Side-chain substitutions in an antibody Fv against a DUF2635 domain-containing protein

Our target is a DUF2635 domain-containing protein from Pseudomonadota, with this sequence: MRVYPAPGLLCRDPVKKDLLPESGRDVSDNDLFWQRRLADGDVVTTPPKSTSAVTSATFRSNDE

Our starting binder is an antibody Fv of 227 residues: VH: QVQLVQSGAEVKKPGASVKVSCKAFGYTFTSYRMHWVRQAPGQGLEWVGWILPGNGNTRYAQKFQGRVTMTRDTSISTAYMELSRLRSDDTAVYYCARERNFEYDAFDSWGQGTMVTVSS VL: DIQMTQSPSSVSASVGDRVTIACQASQYIYDFLNWYQQRPGKAPQLLIYAAENLQSGVPSRFSGSGSGTDFTLTINSLQPEDFATYYCQQTYSSLWTFGGGTKLEIK

Computed backbone of the complex, before any changes:
């Protein structure tokens, strides 16, 4: 499956040791890490329509 | 600064329900998952579930599925956890905790805790 | 489910000592491991996130290490305020499982 960060979220990739790109990444359908993030709503399988929400993604970590 | 303020202690009988509140200050309430964690007297920490206040989505630990309901009122930046069909082993301090950020899933701010006592 | 095993369950040490606390995951969790401090009668507080990163405001005498399944929290030069229970937590799965805790007592 291809996974994308949910709008306004940053998601670490434990294997690649980077952030999941806005353009998405192909991952195994059987990967327990990504399946749980999908179930929790951290990632989605449909490309998000708005990239402007991602350009504002730091607001959550910068609310402090 | 970031602050979570919980409702006061509760004493309940078995079979009753309890609803604990957690009011958030100093951050965008709708953008961060709020977790609930409990701790029985002299015991460790046990994850109960989370709510994302922005859309109301929830996830519950299997142990609590069917007995716990998490809700929120975004107009007053307040999260709620309701636990029904209480039994004596539900006696614990219940904490709300904010999930820090999207890249690191740490609980970086905690409420002061709410003691819930279930006794006949 | 991922089981988190902490050792020792309790430890006594003197002010100025170096203390190490271990946490072991039942499966590979990369660096998805946090450490919390809970002082008596208080809520837990975040110390370490992603195995090795100090939370803002945490004294530099605290450090975290490890990856995969074996993790360590180290306190260099133990202070009286470090009397607390310490919990590890995995966040690799969506279960946010805590370890059983390690109670640190000051001699």
């Amino acid at each position: 499956m291809r996974v994308y960060p949910a709008p306004g979220l940053l998601c670490r990739d434990p294997v690649k040791k980077d952030l999941l790109p806005e353009s998405g990444r192909d991952v195994s359908d059987n990967d327990l890490f990504w399946q749980r993030r999908l179930a929790d709503g951290d990632v989605v399988t449909t490309p998000p329509k708005s990239t402007s929400a991602v350009t504002s993604a730091t607001f959550r970590s910068n609310d402090e | 600064q970031v602050q979570l303020v919980q409702s006061g202690a509760e004493v309940k009988k078995p079979g009753a329900s309890v609803k604990v509140s957690c009011k958030a200050f100093g951050y965008t309430f709708t953008s961060y998952r709020m977790h609930w964690v409990r701790q029985a007297p002299g015991q460790g920490l046990e994850w109960v579930g989370w709510i994302l206040p922005g859309n109301g989505n929830t996830r519950y630990a299997q142990k609590f599925q069917g007995r716990v309901t998490m809700t929120r009122d975004t107009s007053i930046s307040t999260a709620y956890m309701e636990l029904s069909r209480l039994r004596s082993d539900d006696t614990a301090v219940y904490y709300c905790a904010r999930e820090r950020n999207f890249e690191y899933d740490a609980f970086d701010s905690w409420g002061q805790g709410t003691m819930v006592t279930v006794s006949s | 489910d991922i089981q988190m095993t902490q050792s020792p369950s309790s430890v006594s040490a003197s002010v100025g000592d170096r203390v190490t606390i271990a946490c072991q995951a039942s499966q590979y969790i990369y660096d998805f491991l946090n450490w919390y401090q809970q002082r008596p009668g208080k809520a837990p507080q975040l110390l370490i996130y992603a195995a090795e990163n100090l939370q803002s405001g945490v004294p530099s005498r605290f450090s975290g290490s490890g990856s995969g399944t074996d993790f360590t929290l180290t306190i260099n030069s133990l202070q009286p305020e470090d009397f607390a229970t310490y919990y590890c937590q995995q966040t690799y799965s969506s279960l946010w499982t805590f370890g059983g805790g390690t109670k640190l007592e000051i001699k």

The site has a loop, where target R12 sits among the nonpolar L10, P14, V15 and L19, and a helical stretch carrying target F33, R36, R37 and D40, with D42 just beyond. Target F59 and R60 lie near the C-terminus. Numbering runs sequentially along each chain and follows no antibody scheme.

Every structure and binding effect here is a computed estimate that only experiments could confirm. At each step, a script makes one or more substitutions in the best design so far, the incumbent, and we compare the result with it.

We begin in CDR-H2 with heavy-chain R59H, where the arginine forms a salt bridge with target D40. The predicted effect is negative, and the starting design stays. The variant cannot be placed reliably on the target, so we have no new contacts to read. Histidine is shorter and mostly uncharged, which probably makes it a poor partner for the aspartate.

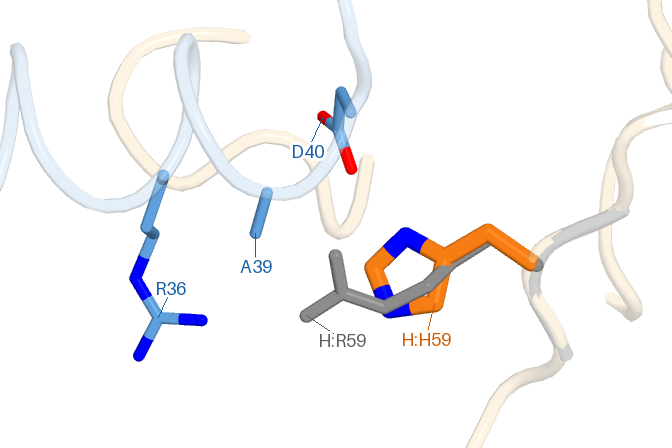
Heavy-chain R59H is laid onto the earlier design's pose, with the old side chain in gray, the new one in orange, and target R36, A39 and D40 in blue. Only one of the repeated predictions is pictured each time, with dashes for its possible hydrogen bonds; the description keeps to bonds found in a majority of the models.

Next comes light-chain F32Y in CDR-L1. The phenylalanine nestles against target R12, P14 and F33. Predicted affinity is lower, so we keep it. The modelled pose is uncertain, but tyrosine differs only by a hydroxyl, and we can infer that this spot lacks either the room or a hydrogen-bond partner for one.

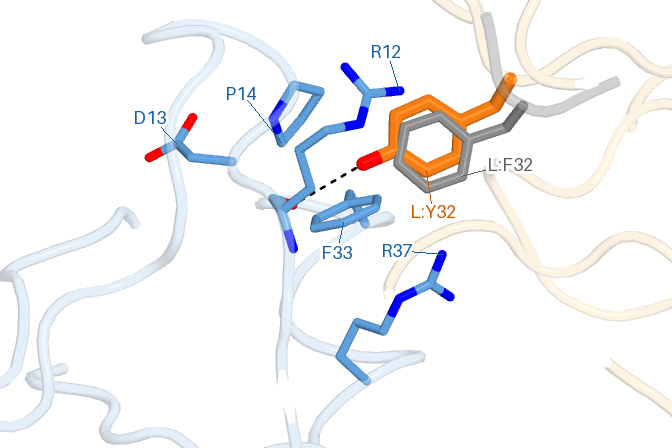
Light-chain F32Y is shown with target R12, P14, F33 and R37.

Now we pair heavy-chain F102S and D105E in CDR-H3. The phenylalanine rests on target L10 and R60, and the aspartate makes a salt bridge with target R37. The predicted effect is positive, and this becomes the incumbent. The serine only grazes target L10, while the glutamate keeps the salt bridge despite lying near the like charge of target D42. Light-chain S93 stops packing against target R36. These contacts do not readily explain the gain. A longer acid may reach its partner more comfortably, or a smaller residue may relax the loop, but we cannot separate the two.

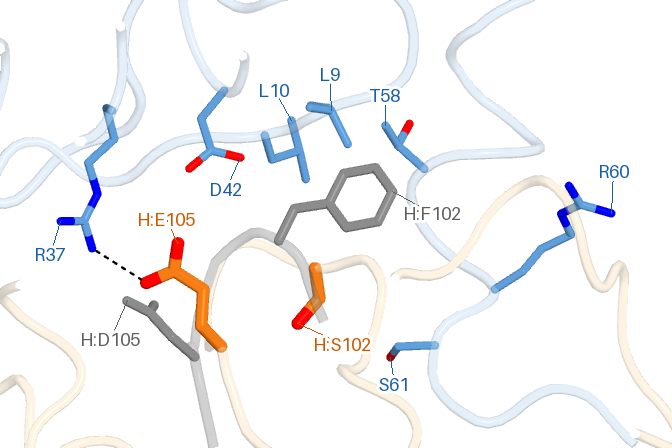
Heavy-chain F102S and D105E appear with target L10, R37, D42 and R60.

The following step combines heavy-chain R98H with light-chain Q27I and Y92M. In the incumbent, the arginine has no lasting target contact, and the glutamine just brushes target L32. The tyrosine, in CDR-L3, lies against target P14 and F33, and its backbone hydrogen-bonds to target R37. Predicted affinity comes out lower, and none is kept. The histidine makes no steady contact, the isoleucine skims target R36, and the methionine meets target F33 and R36 without the backbone bond. The pose shifts, and heavy-chain R33 and W50 lose contacts with target D40. Losing the aromatic ring is a plausible cause, though it is not tested alone.

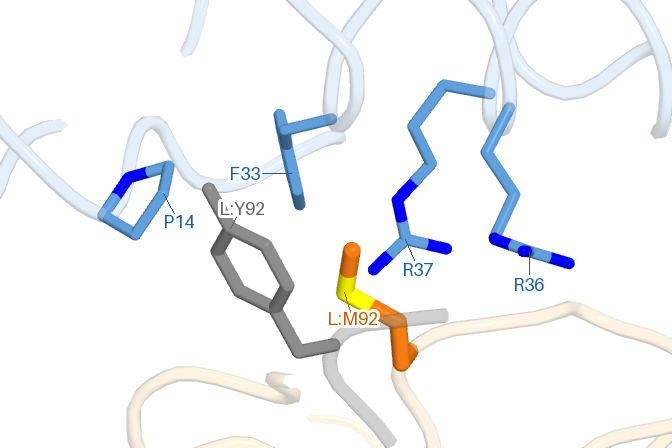
Light-chain Y92M is shown beside target P14, F33, R36 and R37.

Back in CDR-H2, consider heavy-chain N57R. The asparagine makes no consistent contact with the target. Here predicted affinity is higher, and the arginine is carried forward. With a shift in pose, it hydrogen-bonds to the backbone of target A39 and D40. These residues end a helix, where exposed carbonyl oxygens tend to welcome a positive donor, and arginine probably supplies the reach that asparagine lacks.

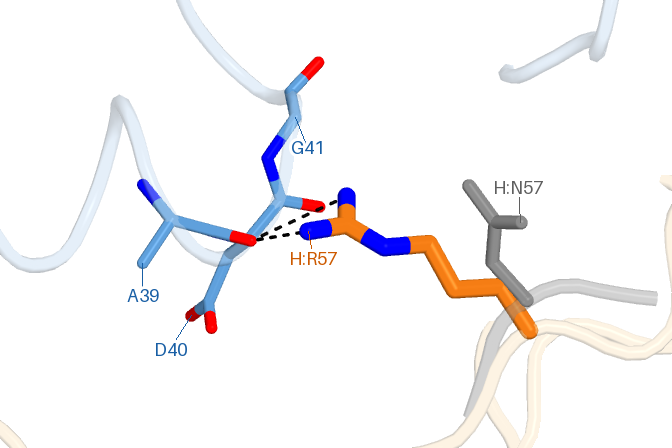
Heavy-chain N57R is drawn with target A39, D40 and G41.

We turn to heavy-chain E103A in CDR-H3. The glutamate lies along target L10, R12 and L19, with its backbone hydrogen-bonded to that arginine. The predicted effect is strongly negative, so the incumbent stands. Alanine retains the backbone bond and still meets target L10 and R12, but no longer reaches L19. Heavy-chain N101 also loses a hydrogen bond to target R60. The glutamate's length seems to matter for packing, and its charge may help near target R12 too.

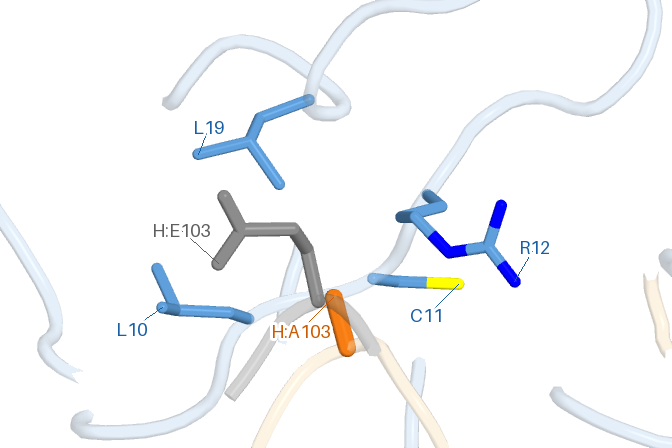
Heavy-chain E103A appears with target L10, C11, R12 and L19.

Our next step takes heavy-chain N55T together with light-chain S93G and S94Q. The asparagine, in CDR-H2, has no regular partner on the target. In CDR-L3, light-chain S93 bonds through its backbone to target R36, and light-chain S94 leans on the same arginine. The predicted effect is positive, and all three join the incumbent. The threonine remains unengaged, and the glycine preserves the backbone bond. The glutamine keeps the packing and adds a hydrogen bond to the backbone of target L32. Heavy-chain R59 now packs against target R36 despite their shared charge, and heavy-chain E99 approaches the similarly acidic target D42. The new hydrogen bond is an attractive explanation, but the credit belongs to the group.

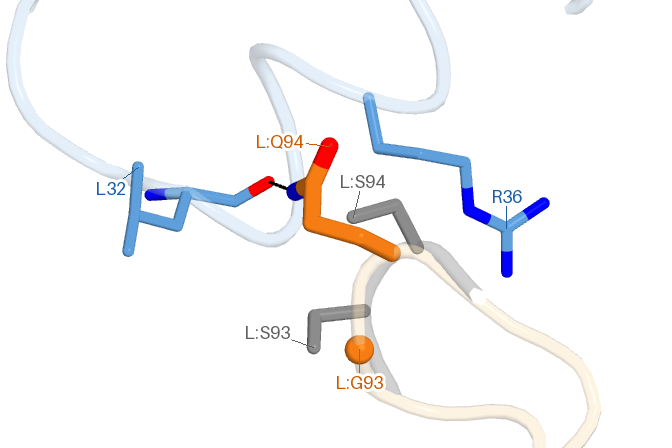
Light-chain S93G and S94Q are shown with target L32 and R36.

Now take heavy-chain Y104N with light-chain W96Y, one in each CDR3. The original tyrosine presses against target R12, and the tryptophan against target R36. Predicted affinity is much lower, and both are discarded. The asparagine hardly reaches target R12, and the new tyrosine has no stable contact. The pose moves and other contacts form, including a salt bridge from heavy-chain E105 to target R12, but they apparently do not compensate. Broad aromatic faces suit arginine's flat, charged end, so shrinking either side chain could be costly.

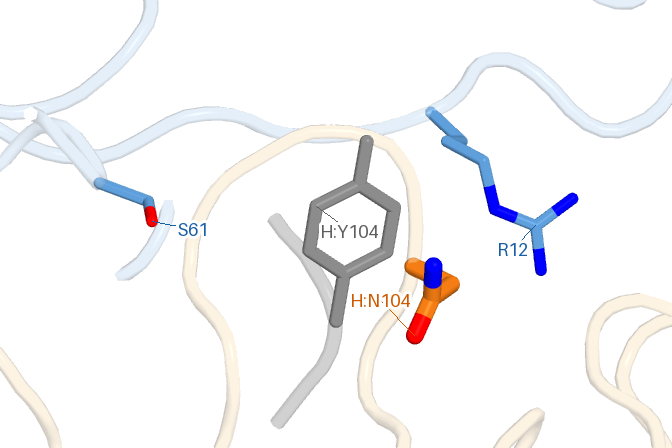
Heavy-chain Y104N is drawn with target R12 and S61.

Another step joins heavy-chain Y32V and S102D with light-chain Y92W. Heavy-chain Y32, in CDR-H1, touches target F59. By now the serine packs against target L9 and hydrogen-bonds to the backbone of target L10. Light-chain Y92 still contacts target P14, F33 and R37. The predicted effect is large and negative, leaving the incumbent in place. In a shifted pose, the valine loses its contact and the aspartate only grazes target L10. The tryptophan covers target P14 and F33 but lacks the backbone bond to R37. Any of these could contribute; a charged aspartate, for instance, cannot donate a hydrogen bond as serine can.

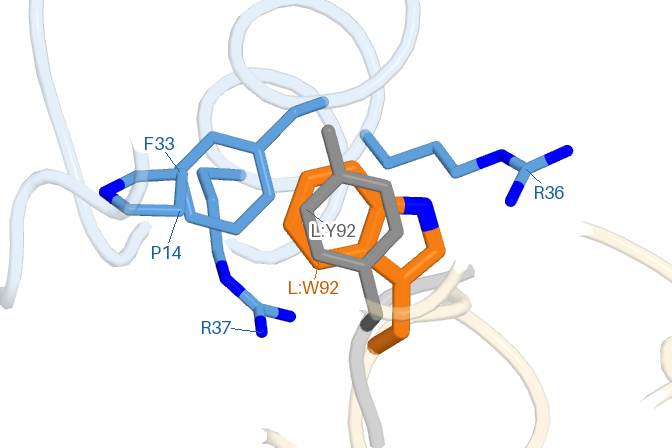
Light-chain Y92W appears beside target P14, F33, R36 and R37.

In CDR-L2 we have light-chain L54N, at a leucine with no persistent target contact. Predicted affinity is essentially unchanged, and the incumbent is retained. The asparagine does not engage the target either, which is probably why the change in polarity matters so little.

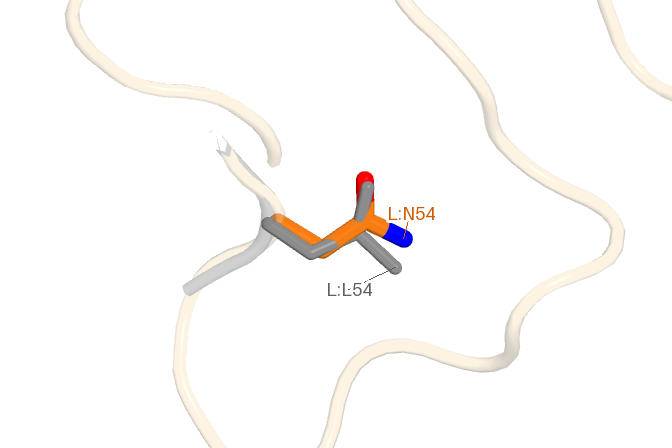
Light-chain L54N is shown with the old binder laid onto the new pose and no target residue near enough to draw.

Next, heavy-chain R100L accompanies light-chain Y30L and W96L. The arginine, in CDR-H3, lightly brushes target F59 through N62. The tyrosine, in CDR-L1, covers target P14 and V15, and the tryptophan rests on target R36. This variant has far lower predicted affinity and is set aside. Light-chain L30 preserves its packing, but heavy-chain L100 has no steady contact and light-chain L96 scarcely reaches target R36. Heavy-chain S102 also lets go of target L9 and L10. Both replacements of light-chain W96 thus accompany large predicted losses, which suggests its big ring matters, although neither is made alone.

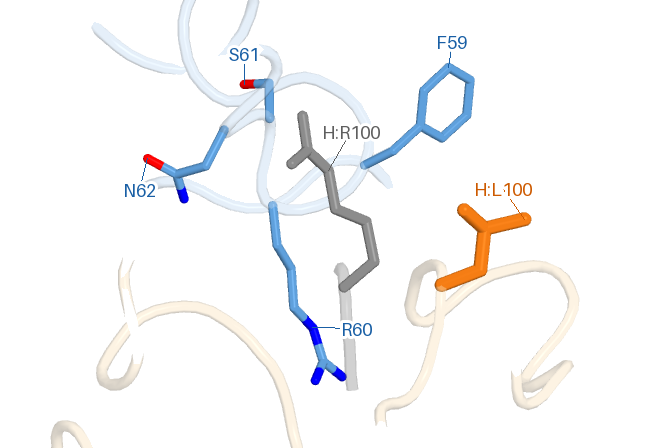
Heavy-chain R100L is drawn with target F59, R60, S61 and N62.

Consider now heavy-chain R57N and Y104P with light-chain Q94S. The arginine engages target A39 and D40, the tyrosine target R12, and the glutamine target L32 and R36. The predicted effect is strongly negative, and we keep the incumbent. No trustworthy pose emerges. Two substitutions restore shorter starting residues, probably giving up hydrogen bonds to the target backbone, while proline removes an aromatic ring and may distort CDR-H3.

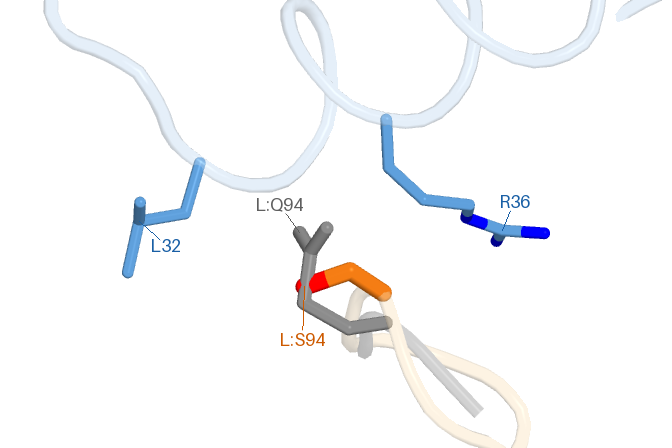
Light-chain Q94S appears with target L32 and R36.

We move to light-chain D31Y in CDR-L1, where the aspartate forms a salt bridge with target R12. Predicted affinity is much lower, so the aspartate stays. The tyrosine hydrogen-bonds to the backbone of target D13 and lies against target P14 and K17. As the pose shifts, heavy-chain E103 trades its backbone bond to target R12 for a salt bridge, and heavy-chain Y104 gains a hydrogen bond to that arginine. Fresh contacts can mislead us: the original charge pair, and the arrangement it supports, appear to be worth more.

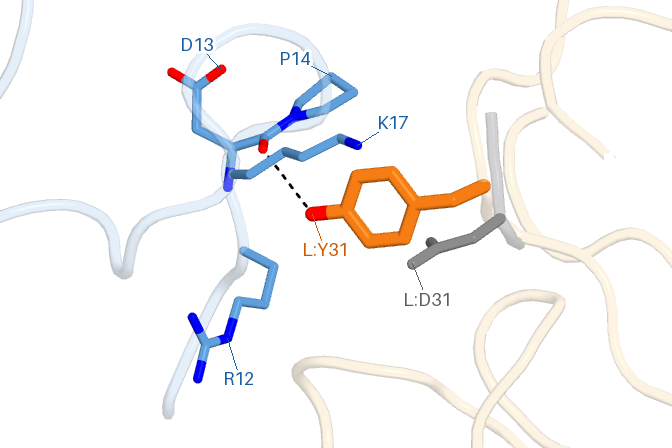
Light-chain D31Y is shown with target R12, D13, P14 and K17.

Heavy-chain R33E reverses a charge in CDR-H1. The arginine makes a salt bridge with target D42 while sitting near the positive target R36. The predicted effect is negative, and the substitution is dropped. The glutamate finds its own salt bridge with target R60, but lies close to target D40 and D42, and heavy-chain R57 loses its packing against D40. Repulsion from this acidic patch probably outweighs the new pairing.

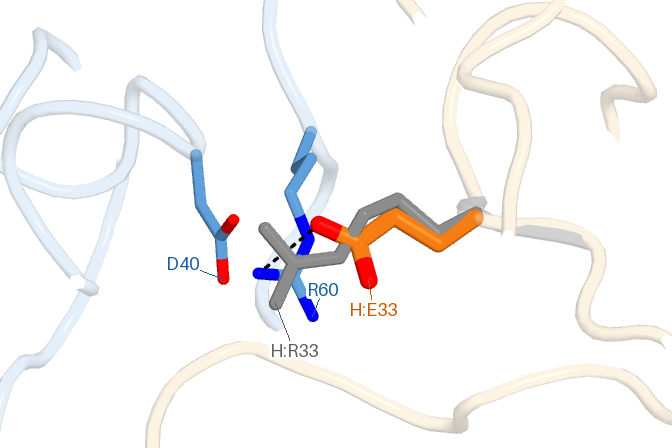
Heavy-chain R33E is drawn with target D40 and R60, with the old binder laid onto the new pose.

Then comes heavy-chain Y104Q with light-chain Y49N and Y92L. Heavy-chain Y104 rests on target R12, and light-chain Y49, in the framework, has no regular target contact. Light-chain Y92 lies against target P14 and F33 and bonds through its backbone to target R37. Predicted affinity is far lower, and the incumbent holds. The pose is too uncertain to interpret. Losing the contacting tyrosines is a likely cause, consistent with earlier steps, though a framework effect is also possible.

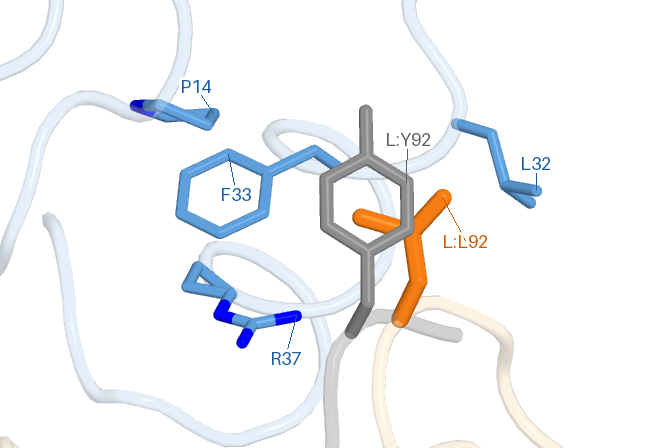
Light-chain Y92L appears with target P14, L32, F33 and R37.

The best design overall therefore carries heavy-chain N55T, N57R, F102S and D105E, with light-chain S93G and S94Q. Its predicted affinity is much higher than the starting design's, and its interface is modelled with confidence.

Here is its sequence: VH: QVQLVQSGAEVKKPGASVKVSCKAFGYTFTSYRMHWVRQAPGQGLEWVGWILPGTGRTRYAQKFQGRVTMTRDTSISTAYMELSRLRSDDTAVYYCARERNSEYEAFDSWGQGTMVTVSS VL: DIQMTQSPSSVSASVGDRVTIACQASQYIYDFLNWYQQRPGKAPQLLIYAAENLQSGVPSRFSGSGSGTDFTLTINSLQPEDFATYYCQQTYGQLWTFGGGTKLEIK

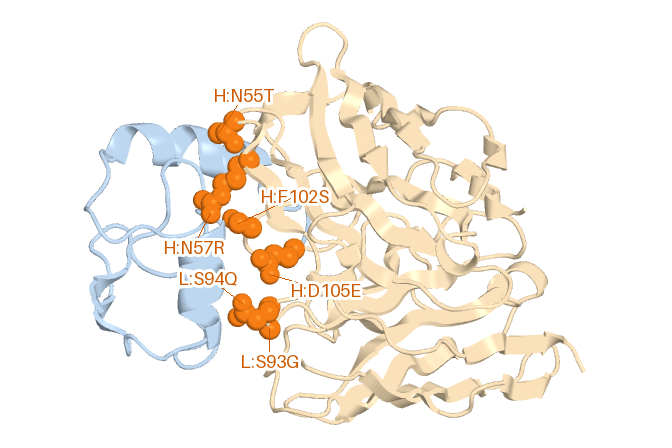
The whole final complex shows the target in pale blue, the binder in pale orange, and the side chains that differ from the start as orange spheres.

So what does this target want from a binder? Around target R12, the predictions favor an acid at light-chain 31, phenylalanine at light-chain 32 and the long glutamate at heavy-chain 103. Around target A39, D40 and D42, they favor arginines at heavy-chain 33, 57 and 59. Each of these preferences is supported by a substitution made alone.

With less certainty, because the evidence comes from combinations, they favor tyrosine at heavy-chain 104 against target R12, tyrosine at light-chain 92 against target P14 and F33, and tryptophan at light-chain 96 against target R36. The same caution applies to a small serine at heavy-chain 102, glycine and a hydrogen-bonding glutamine at light-chain 93 and 94, and glutamate at heavy-chain 105, which pairs with target R36 and R37 in the final model.

The predictions argue against shrinking those aromatic side chains, adding a hydroxyl at light-chain 32, placing an acid at heavy-chain 33, or giving up an established salt bridge for extra packing. They favor a binder that matches the target's charged patches, lays rings against its arginines and nonpolar surface, and reaches its exposed backbone with hydrogen bonds.